Designing a minibinder for a Rhizobiaceae lysozyme inhibitor domain protein

The target is a C-type lysozyme inhibitor domain-containing protein from Rhizobiaceae, possibly just one domain of it.

Target sequence: MIRRLRVIAGLVAFAAPAMPAMAEDVPTAVYKCDGGSTFTVRFENDTAYVSFPDGKTYDLPVAISGDGFRYEADGVELRGRGEDATLTVPGTAPLVCRAEDAD

Starting binder sequence, 91 residues: QRELRRRYRRAFARLSDEEIRAALGTDAGNQIQAYFMFNDFSGSTPEEVIERILRLVARSAERRGLDPEESARRIRPLLEEALREEGLLPQ

Computed backbone of the complex, before any changes:
């Protein structure tokens, strides 16, 4: 039995582009704050959608910032950089928060 | 995934807020940071990561009445250079 050596013409295997972006295009953070508060933010359509476990929500359009990100409406403000953020609601002390690591 | 996220975070931290605003032609805040920090890039090549970010930038430009192709064209070289400097793209 004699095995033939095959010379295979080089095929360029292109990695298929990852085209379906819809599943991975809504960045989401879970913030844990000093004092034990927590909330979730979806960043979609230039808006931060803030949701608290008690059902309270804020829809915050993107706002002018000289440093980091900022979203604001009606005196409610989410501002931050990297994993850090501050949420301010009128009449309350600011919440100083850090995003949970995804793993 | 956590290590890959850290590499992208380091790469994109090279972009200043001023560079991003200058490229996008708007002061609409820096939503692009959220794309770096909180998106899941597992399963994507660095080239695919750039394309995903560019689509988000283009959608943002369109919502703001800006030219989406121009906004994407202006930010793209900044993203590519950041990834090259981190070693995620070849020189």
């Amino acid at each position: 039995m004699i095995r033939r050596l095959r010379v295979i013409a080089g095929l360029v295997a292109f990695a298929a582009p990852a085209m379906p972006a819809m599943a991975e295009d809504v960045p989401t953070a879970v913030y844990k704050c000093d004092g034990g508060s927590t909330f979730t933010v979806r960043f979609e359509n230039d808006t931060a959608y803030v949701s608290f476990p008690d059902g309270k929500t804020y829809d915050l359009p993107v706002a002018i910032s000289g440093d980091g990100f900022r979203y604001e409406a009606d005196g409610v403000e989410l501002r931050g950089r990297g994993e850090d953020a501050t949420l301010t609601v009128p009449g309350t002390a600011p919440l100083v928060c850090r995003a949970e690591d995804a793993d | 995934q956590r290590e890959l996220r850290r590499r992208y975070r380091r790469a994109f931290a090279r972009l200043s807020d001023e560079e991003i605003r200058a490229a996008l032609g708007t002061d609409a805040g820096n939503q692009i940071q959220a794309y770096f920090m909180f998106n899941d890039f597992s399963g994507s090549t660095p080239e695919e990561v750039i394309e995903r970010i560019l689509r988000l930038v283009a959608r943002s430009a369109e919502r703001r009445g800006l030219d989406p192709e121009e906004s994407a064209r202006r930010i793209r070289p900044l993203l590519e250079e950041a990834l090259r400097e981190e070693g995620l793209l070849p020189q």

The target's site combines strands bearing the aromatic Phe43, Phe69 and Tyr71 with loops rich in acidic residues, including Asp46, Asp67, Glu83, Asp101 and Asp103. The binder lays helix 3 across it, flanked by helices 1, 2 and 4.

All structures and binding outcomes here come from calculation, not experiment. Each design is made from, and compared with, the best one so far, called the parent sequence. Changes are always to the binder.

What do Met37His and Arg63Ala do together? Met37, in helix 3, rests on target Gly82. Arg63, in helix 4, hydrogen-bonds to target Asn45 and forms a salt bridge with Asp46.

Result: Computed binding goes down, and no reliable bound arrangement emerges. Losing the salt bridge may contribute, but the changes cannot be separated.

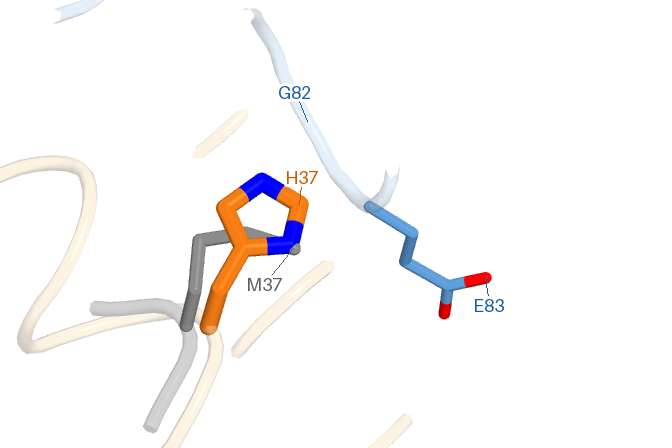
Met37His beside target Gly82 and Glu83, with the old side chain gray, the new one orange and target residues blue. The close-ups each come from a single predicted structure, whose polar contacts are dashed; the text goes by what most predictions agree on, which may be fewer bonds.

What about Asn39Leu with Asp40Leu, in the loop after helix 3? Asn39 grazes target Glu24, Asp25 and Pro27, while Asp40 has no lasting contact.

Result: The design comes out behind in the prediction, its placement uncertain. Greasy leucines may be ill suited to this acidic edge.

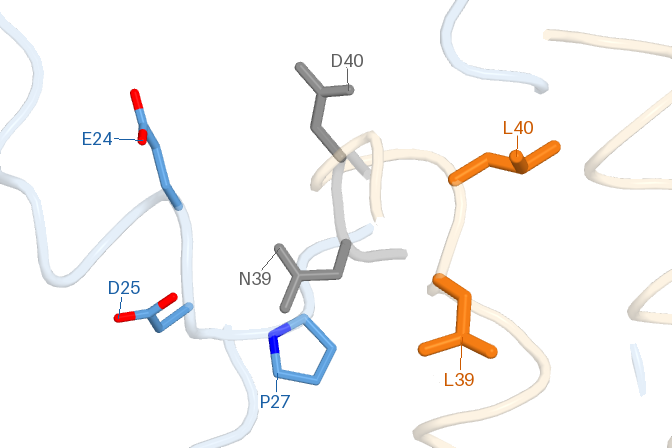
Asn39Leu and Asp40Leu with target Glu24, Asp25 and Pro27.

How do Asp27Arg and Asn30Arg fare? Loop residue Asp27 lies against target Ile64, and Asn30, in helix 3, brushes target Gly68 and Phe69.

Result: Computed binding goes down sharply, leaving no dependable model of the complex. Although the target is acidic, this spot may lack room for long arginines.

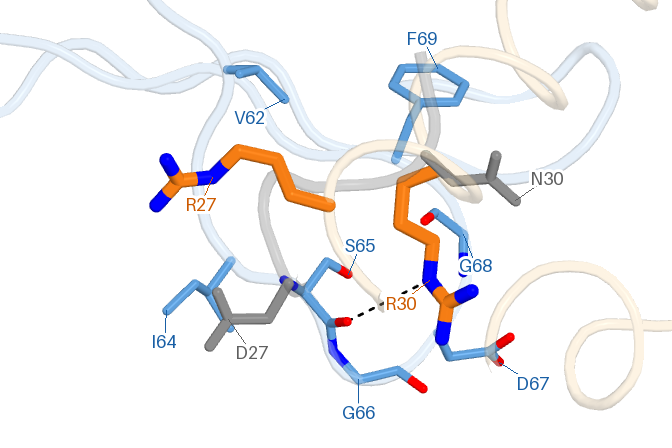
Asp27Arg and Asn30Arg with target Val62 and Ile64 through Phe69.

What follows from Arg21Leu and Phe38Tyr? Arg21, in helix 2, lightly meets target Ser65 and Gly66. Phe38, in helix 3, nestles among target Pro27, Ala29, Phe43 and Ala99.

Result: The pair comes out far behind in the prediction, and the binder cannot be placed reliably. A hydroxyl may be unwelcome in that nonpolar pocket, though losing Arg21 could also matter.

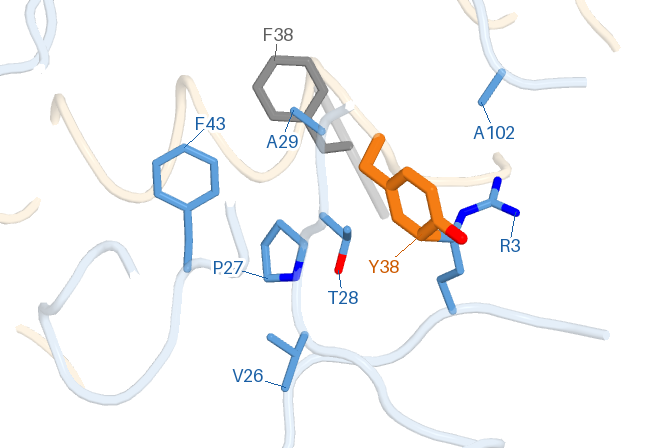
Phe38Tyr with target Pro27, Thr28, Ala29 and Phe43.

What does Asn39Ala do alone? The loop asparagine only skims target Glu24, Asp25 and Pro27.

Result: Computed binding goes up, and Ala39 enters the parent sequence. It just reaches target Pro27, while binder Leu56 leaves target Asp25. These contacts do not explain the gain.

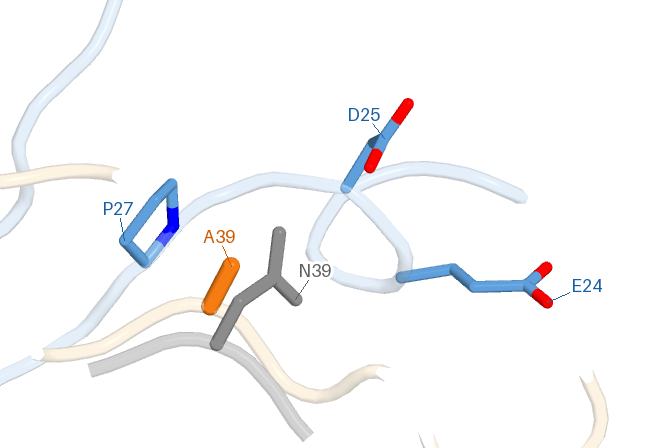
Asn39Ala beside target Glu24, Asp25 and Pro27.

How about Gln31Asn with Ala39Asp? Gln31, in helix 3, leans on target Asp46, and Ala39 grazes target Pro27.

Result: This design comes out ahead in the prediction, and both changes carry forward. Asn31 settles against target Val62 and Phe69 and hydrogen-bonds to the backbone of Ala63 and Arg70. Binder Arg9 gains a backbone bond to target Glu100, while Asp39 stays peripheral. The shorter amide's fit is a plausible cause, though it is not tested alone.

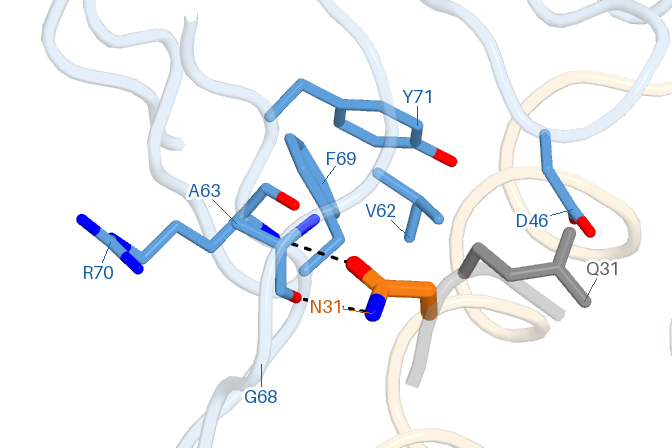
Gln31Asn among target Asp46, Val62, Ala63, Phe69 and Arg70.

What happens with Arg6His and Arg63Tyr? Arg6, in helix 1, forms a salt bridge with target Asp101, as Arg63 does with target Asp46.

Result: Computed binding goes down steeply. His6 hardly reaches Asp101, and Tyr63 touches Asp46 without pairing charges. These target acids probably need positive partners.

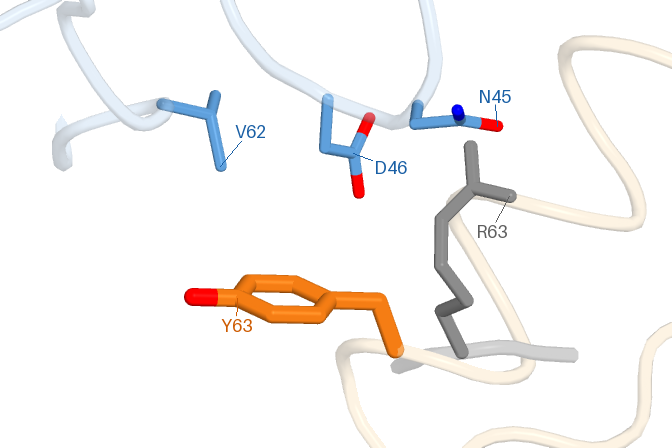
Arg63Tyr with target Asn45, Asp46 and Val62.

Where do Asp40Ile and Arg64Gly lead? Asp40 sits near the like charge of target Asp103, and Arg64, in helix 4, pairs with target Asp46.

Result: The prediction puts this design far behind. Neither new residue keeps a target contact, and binder Tyr35 loses its hydrogen bond to Asp46. Any relief from repulsion seems outweighed, perhaps by the missing salt bridge or by glycine loosening the helix.

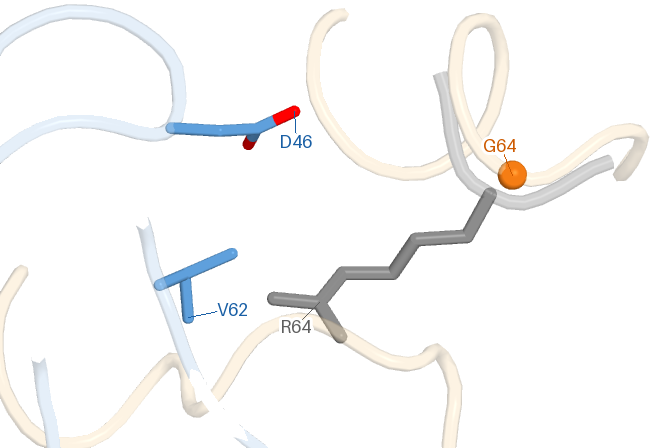
Arg64Gly with target Asp46 and Val62.

What of Arg9Tyr and Arg63Lys? Arg9, in helix 1, pairs with target Glu83 and Asp101 and bonds to the Glu100 backbone. Arg63 lies on target Asn45 and pairs with Asp46.

Result: Computed binding goes down a long way, with no trustworthy bound structure. Tyrosine removes a charge and lysine lacks arginine's broad hydrogen-bonding tip, so either could be responsible.

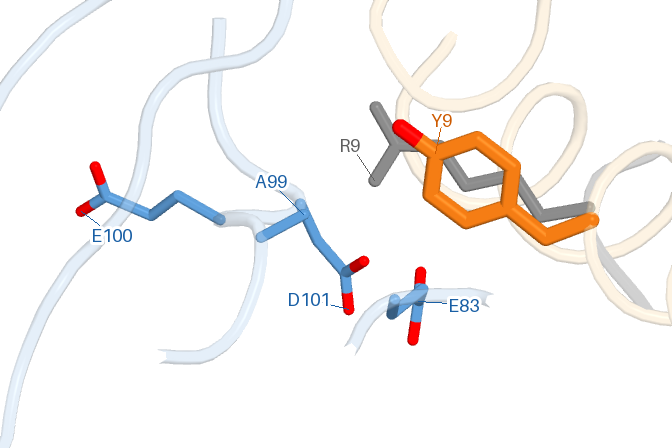
Arg9Tyr, laid onto the earlier design's pose, with target Glu83, Glu100 and Asp101.

How do Arg5Tyr and Ala34Glu compare with the parent sequence? Arg5, in helix 1, bonds to the backbone of target Asp101 and touches Asp103. Ala34, in helix 3, sits on target Phe43 and Phe69.

Result: They come out behind in the prediction. Tyr5 rests on target Ala102, and Glu34 adds a hydrogen bond to target Tyr71, but binder Arg64 loses its salt bridge. Burying a charge among aromatic rings may cost more than the new bond repays.

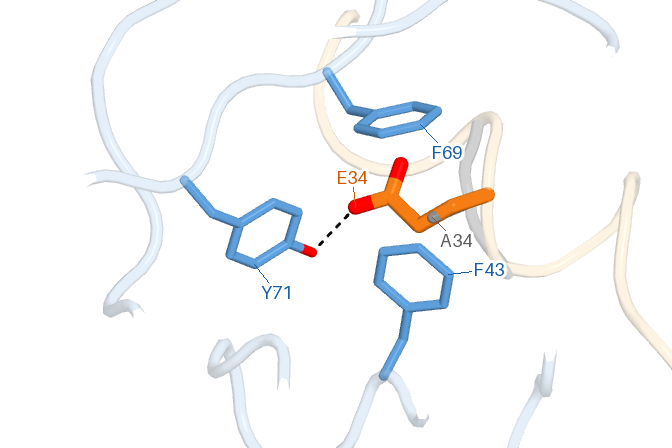
Ala34Glu against target Phe43, Phe69 and Tyr71.

What comes of Met37Gln with Asp39Ala? Met37 lies on target Gly82, and Asp39 brushes target Pro27.

Result: Computed binding goes up greatly, and both changes join the parent sequence. The new residues keep the same neighbors. Elsewhere, binder Arg21 and Asn30 gain bonds to the target backbone at Ser65 and Gly68 respectively, and binder Asp27 meets target Ile64, while binder Arg9 releases target Glu83 and Glu100. Glutamine may suit a polar rim, and removing a negative charge may help near an acidic target, but neither can take sole credit.

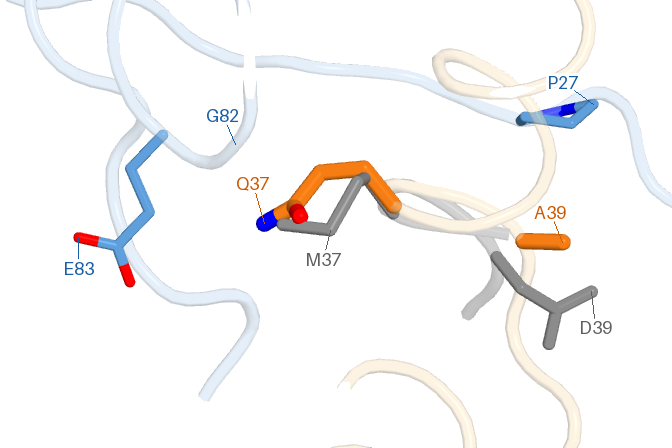
Met37Gln and Asp39Ala with target Pro27, Gly82 and Glu83.

What does Phe38Leu do by itself? The ring now contacts target Pro27, Thr28, Ala29, Tyr31, Phe43, Phe69 and Ala99.

Result: Leucine comes out far behind in the prediction. It reaches only target Ala29, Phe43 and Phe69, which suggests that a nonpolar side chain must also be broad enough to fill this pocket.

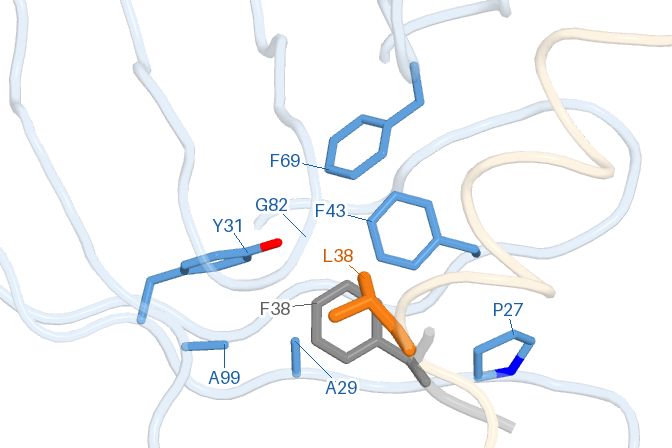
Phe38Leu among target Pro27, Ala29, Tyr31, Phe43, Phe69 and Ala99.

And Asp17Glu with Gln37Asn? Asp17, in helix 2, pairs with target Arg81 and bonds to the Gly68 backbone, close to the like-charged Asp67. Gln37 rests on target Gly82.

Result: Computed binding goes down markedly. Asn37 still meets Gly82, but Glu17 only grazes target Asp67 and Gly68, without the salt bridge or backbone bond. Length seems to matter at binder position 17, though Asn37 may share the cost.

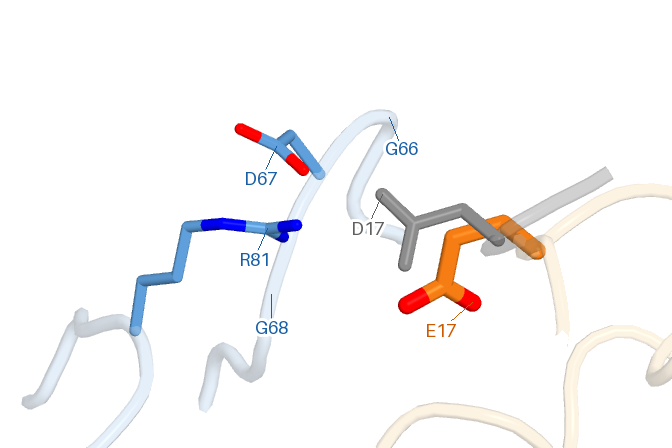
Asp17Glu with target Asp67, Gly68 and Arg81.

What is the effect of Arg2Asn and Arg5Tyr in helix 1? Arg2 forms salt bridges with target Asp101 and Asp103, while Arg5 now just skims target Ala102.

Result: In the prediction, the design falls far behind. Asn2 touches Asp103 with no charge to offer, and Tyr5 finds no stable partner. The lost salt bridges are a likely cause, although tyrosine may contribute.

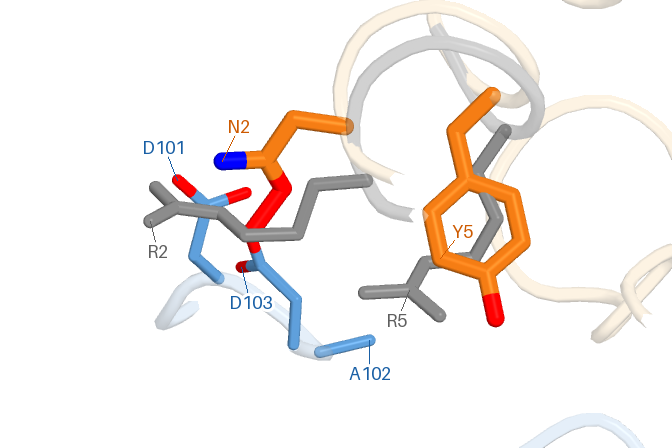
Arg2Asn and Arg5Tyr with target Asp101, Ala102 and Asp103.

How does Arg2Lys combine with Asp17Arg? Arg2 pairs with target Asp101 and Asp103, and Asp17 pairs with target Arg81 while lying near Asp67.

Result: Computed binding goes down heavily. Lys2 touches Asp103 but forms no salt bridge. Arg17 pairs with Asp67, yet loses the bond to target Gly68 and approaches the positive Arg81, apparently trading one repulsion for another.

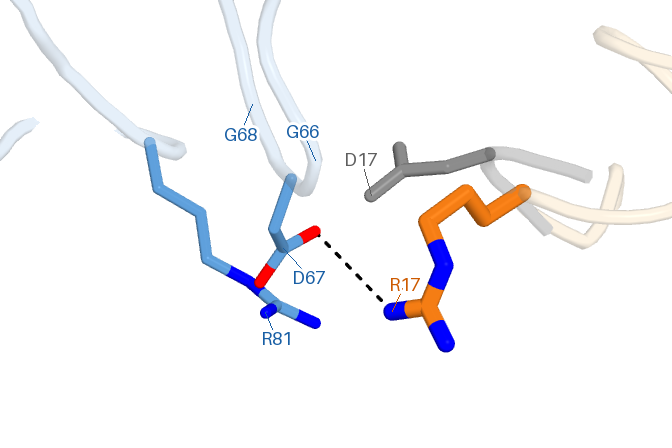
Asp17Arg with target Asp67, Gly68 and Arg81.

What if the only change is Arg64Glu? The arginine forms a salt bridge with target Asp46.

Result: The design comes out far behind in the prediction. Glu64 holds no contact, and binder Arg21, Asn30 and Asn31 each lose a bond to the target backbone. Facing Asp46 with another acid probably unsettles the wider interface.

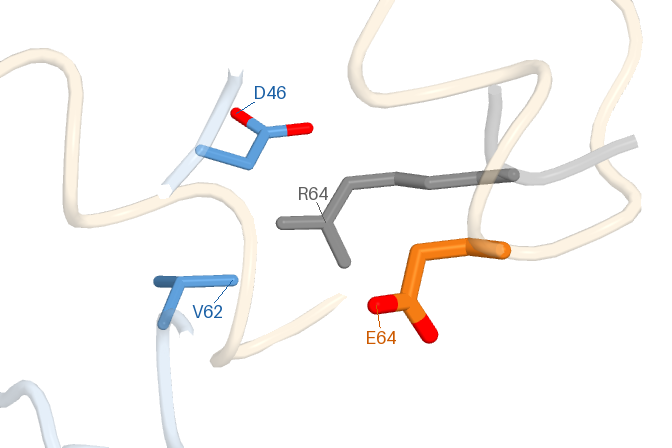
Arg64Glu with target Asp46 and Val62.

How does Asn31Ile fare? Asn31 fits against target Val62, Phe69 and Tyr71 and bonds to the backbone of Ala63 and Arg70.

Result: Computed binding goes down by a wide margin. Ile31 touches only target Asp46 and Val62. Its branched, nonpolar side chain cannot hydrogen-bond, which supports a specific role for the small amide.

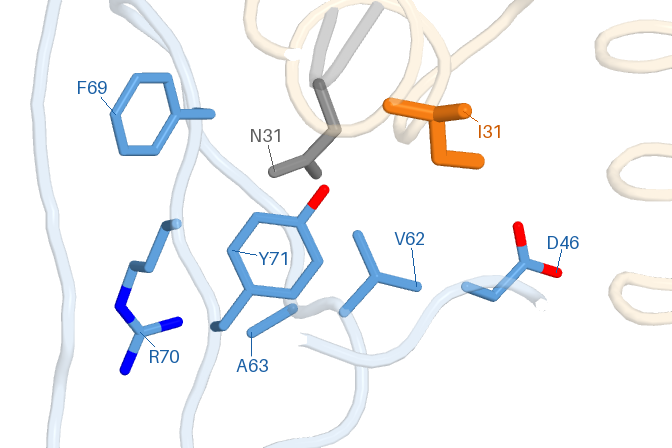
Asn31Ile among target Asp46, Val62, Ala63, Phe69, Arg70 and Tyr71.

What do Ser44Ala and Ser60Arg bring? Loop residue Ser44 has no regular target partner, and Ser60, in helix 4, hydrogen-bonds to target Asp46.

Result: The pair comes out behind in the prediction. Ala44 stays out of contact. Arg60 forms a salt bridge with Asp46, but binder Arg63 loses its bond to target Asn45. Another arginine may crowd an acid that already has partners.

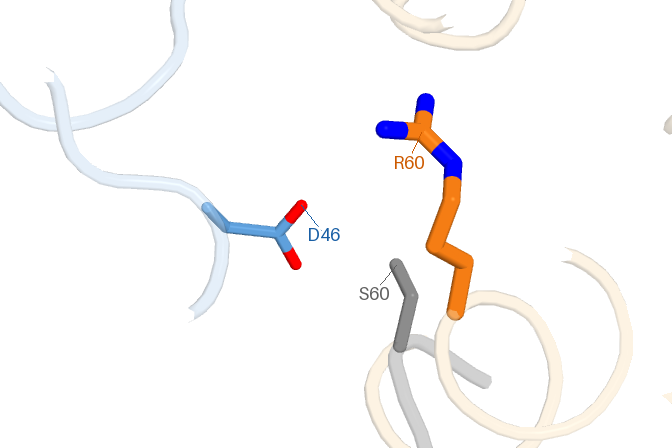
Ser60Arg beside target Asp46.

The best design overall carries Gln31Asn, Met37Gln and Asn39Ala. It comes out far ahead of the start in the prediction, with a confidently modelled interface.

Final binder sequence: QRELRRRYRRAFARLSDEEIRAALGTDAGNNIQAYFQFADFSGSTPEEVIERILRLVARSAERRGLDPEESARRIRPLLEEALREEGLLPQ

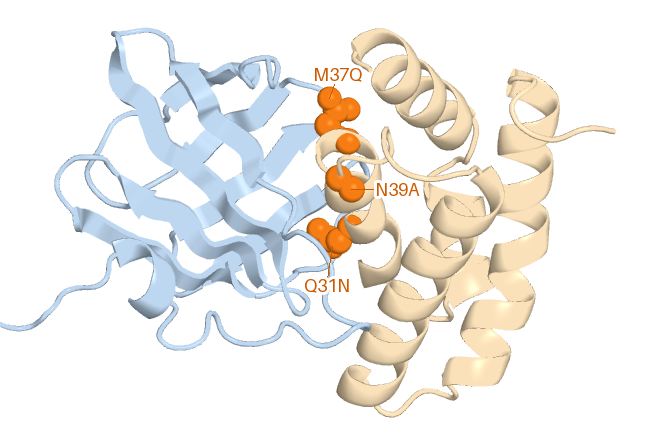
The whole final complex, with the target pale blue, the binder pale orange and side chains that differ from the start as orange spheres.

What does this target want from a binder? The predictions favor a closely fitted helix 3, with phenylalanine at 38 filling the nonpolar pocket, a small alanine at 34 over target Phe43 and Phe69, and asparagine at 31 bonding to the target backbone. At the rim they favor glutamine at 37 together with alanine at 39.

Around that core, they favor precisely placed polar groups: binder Arg2 and Arg6 toward the target's Asp101 to Asp103 stretch, binder Ser60, Arg63 and Arg64 around target Asp46, and binder Asp17 against target Arg81. Binder Arg21 and Asn30 hold the backbone of the target's Ser65 to Gly68 loop.

The clearest things to avoid in the binder, judging by predictions for single changes, are leucine at 38, isoleucine at 31 and glutamate at 64. Paired changes argue, less directly, against tyrosine at 38, an acid at 34, longer side chains at 17, arginines at 27, 30 or 60, and replacing the salt-bridging arginines, even with lysine.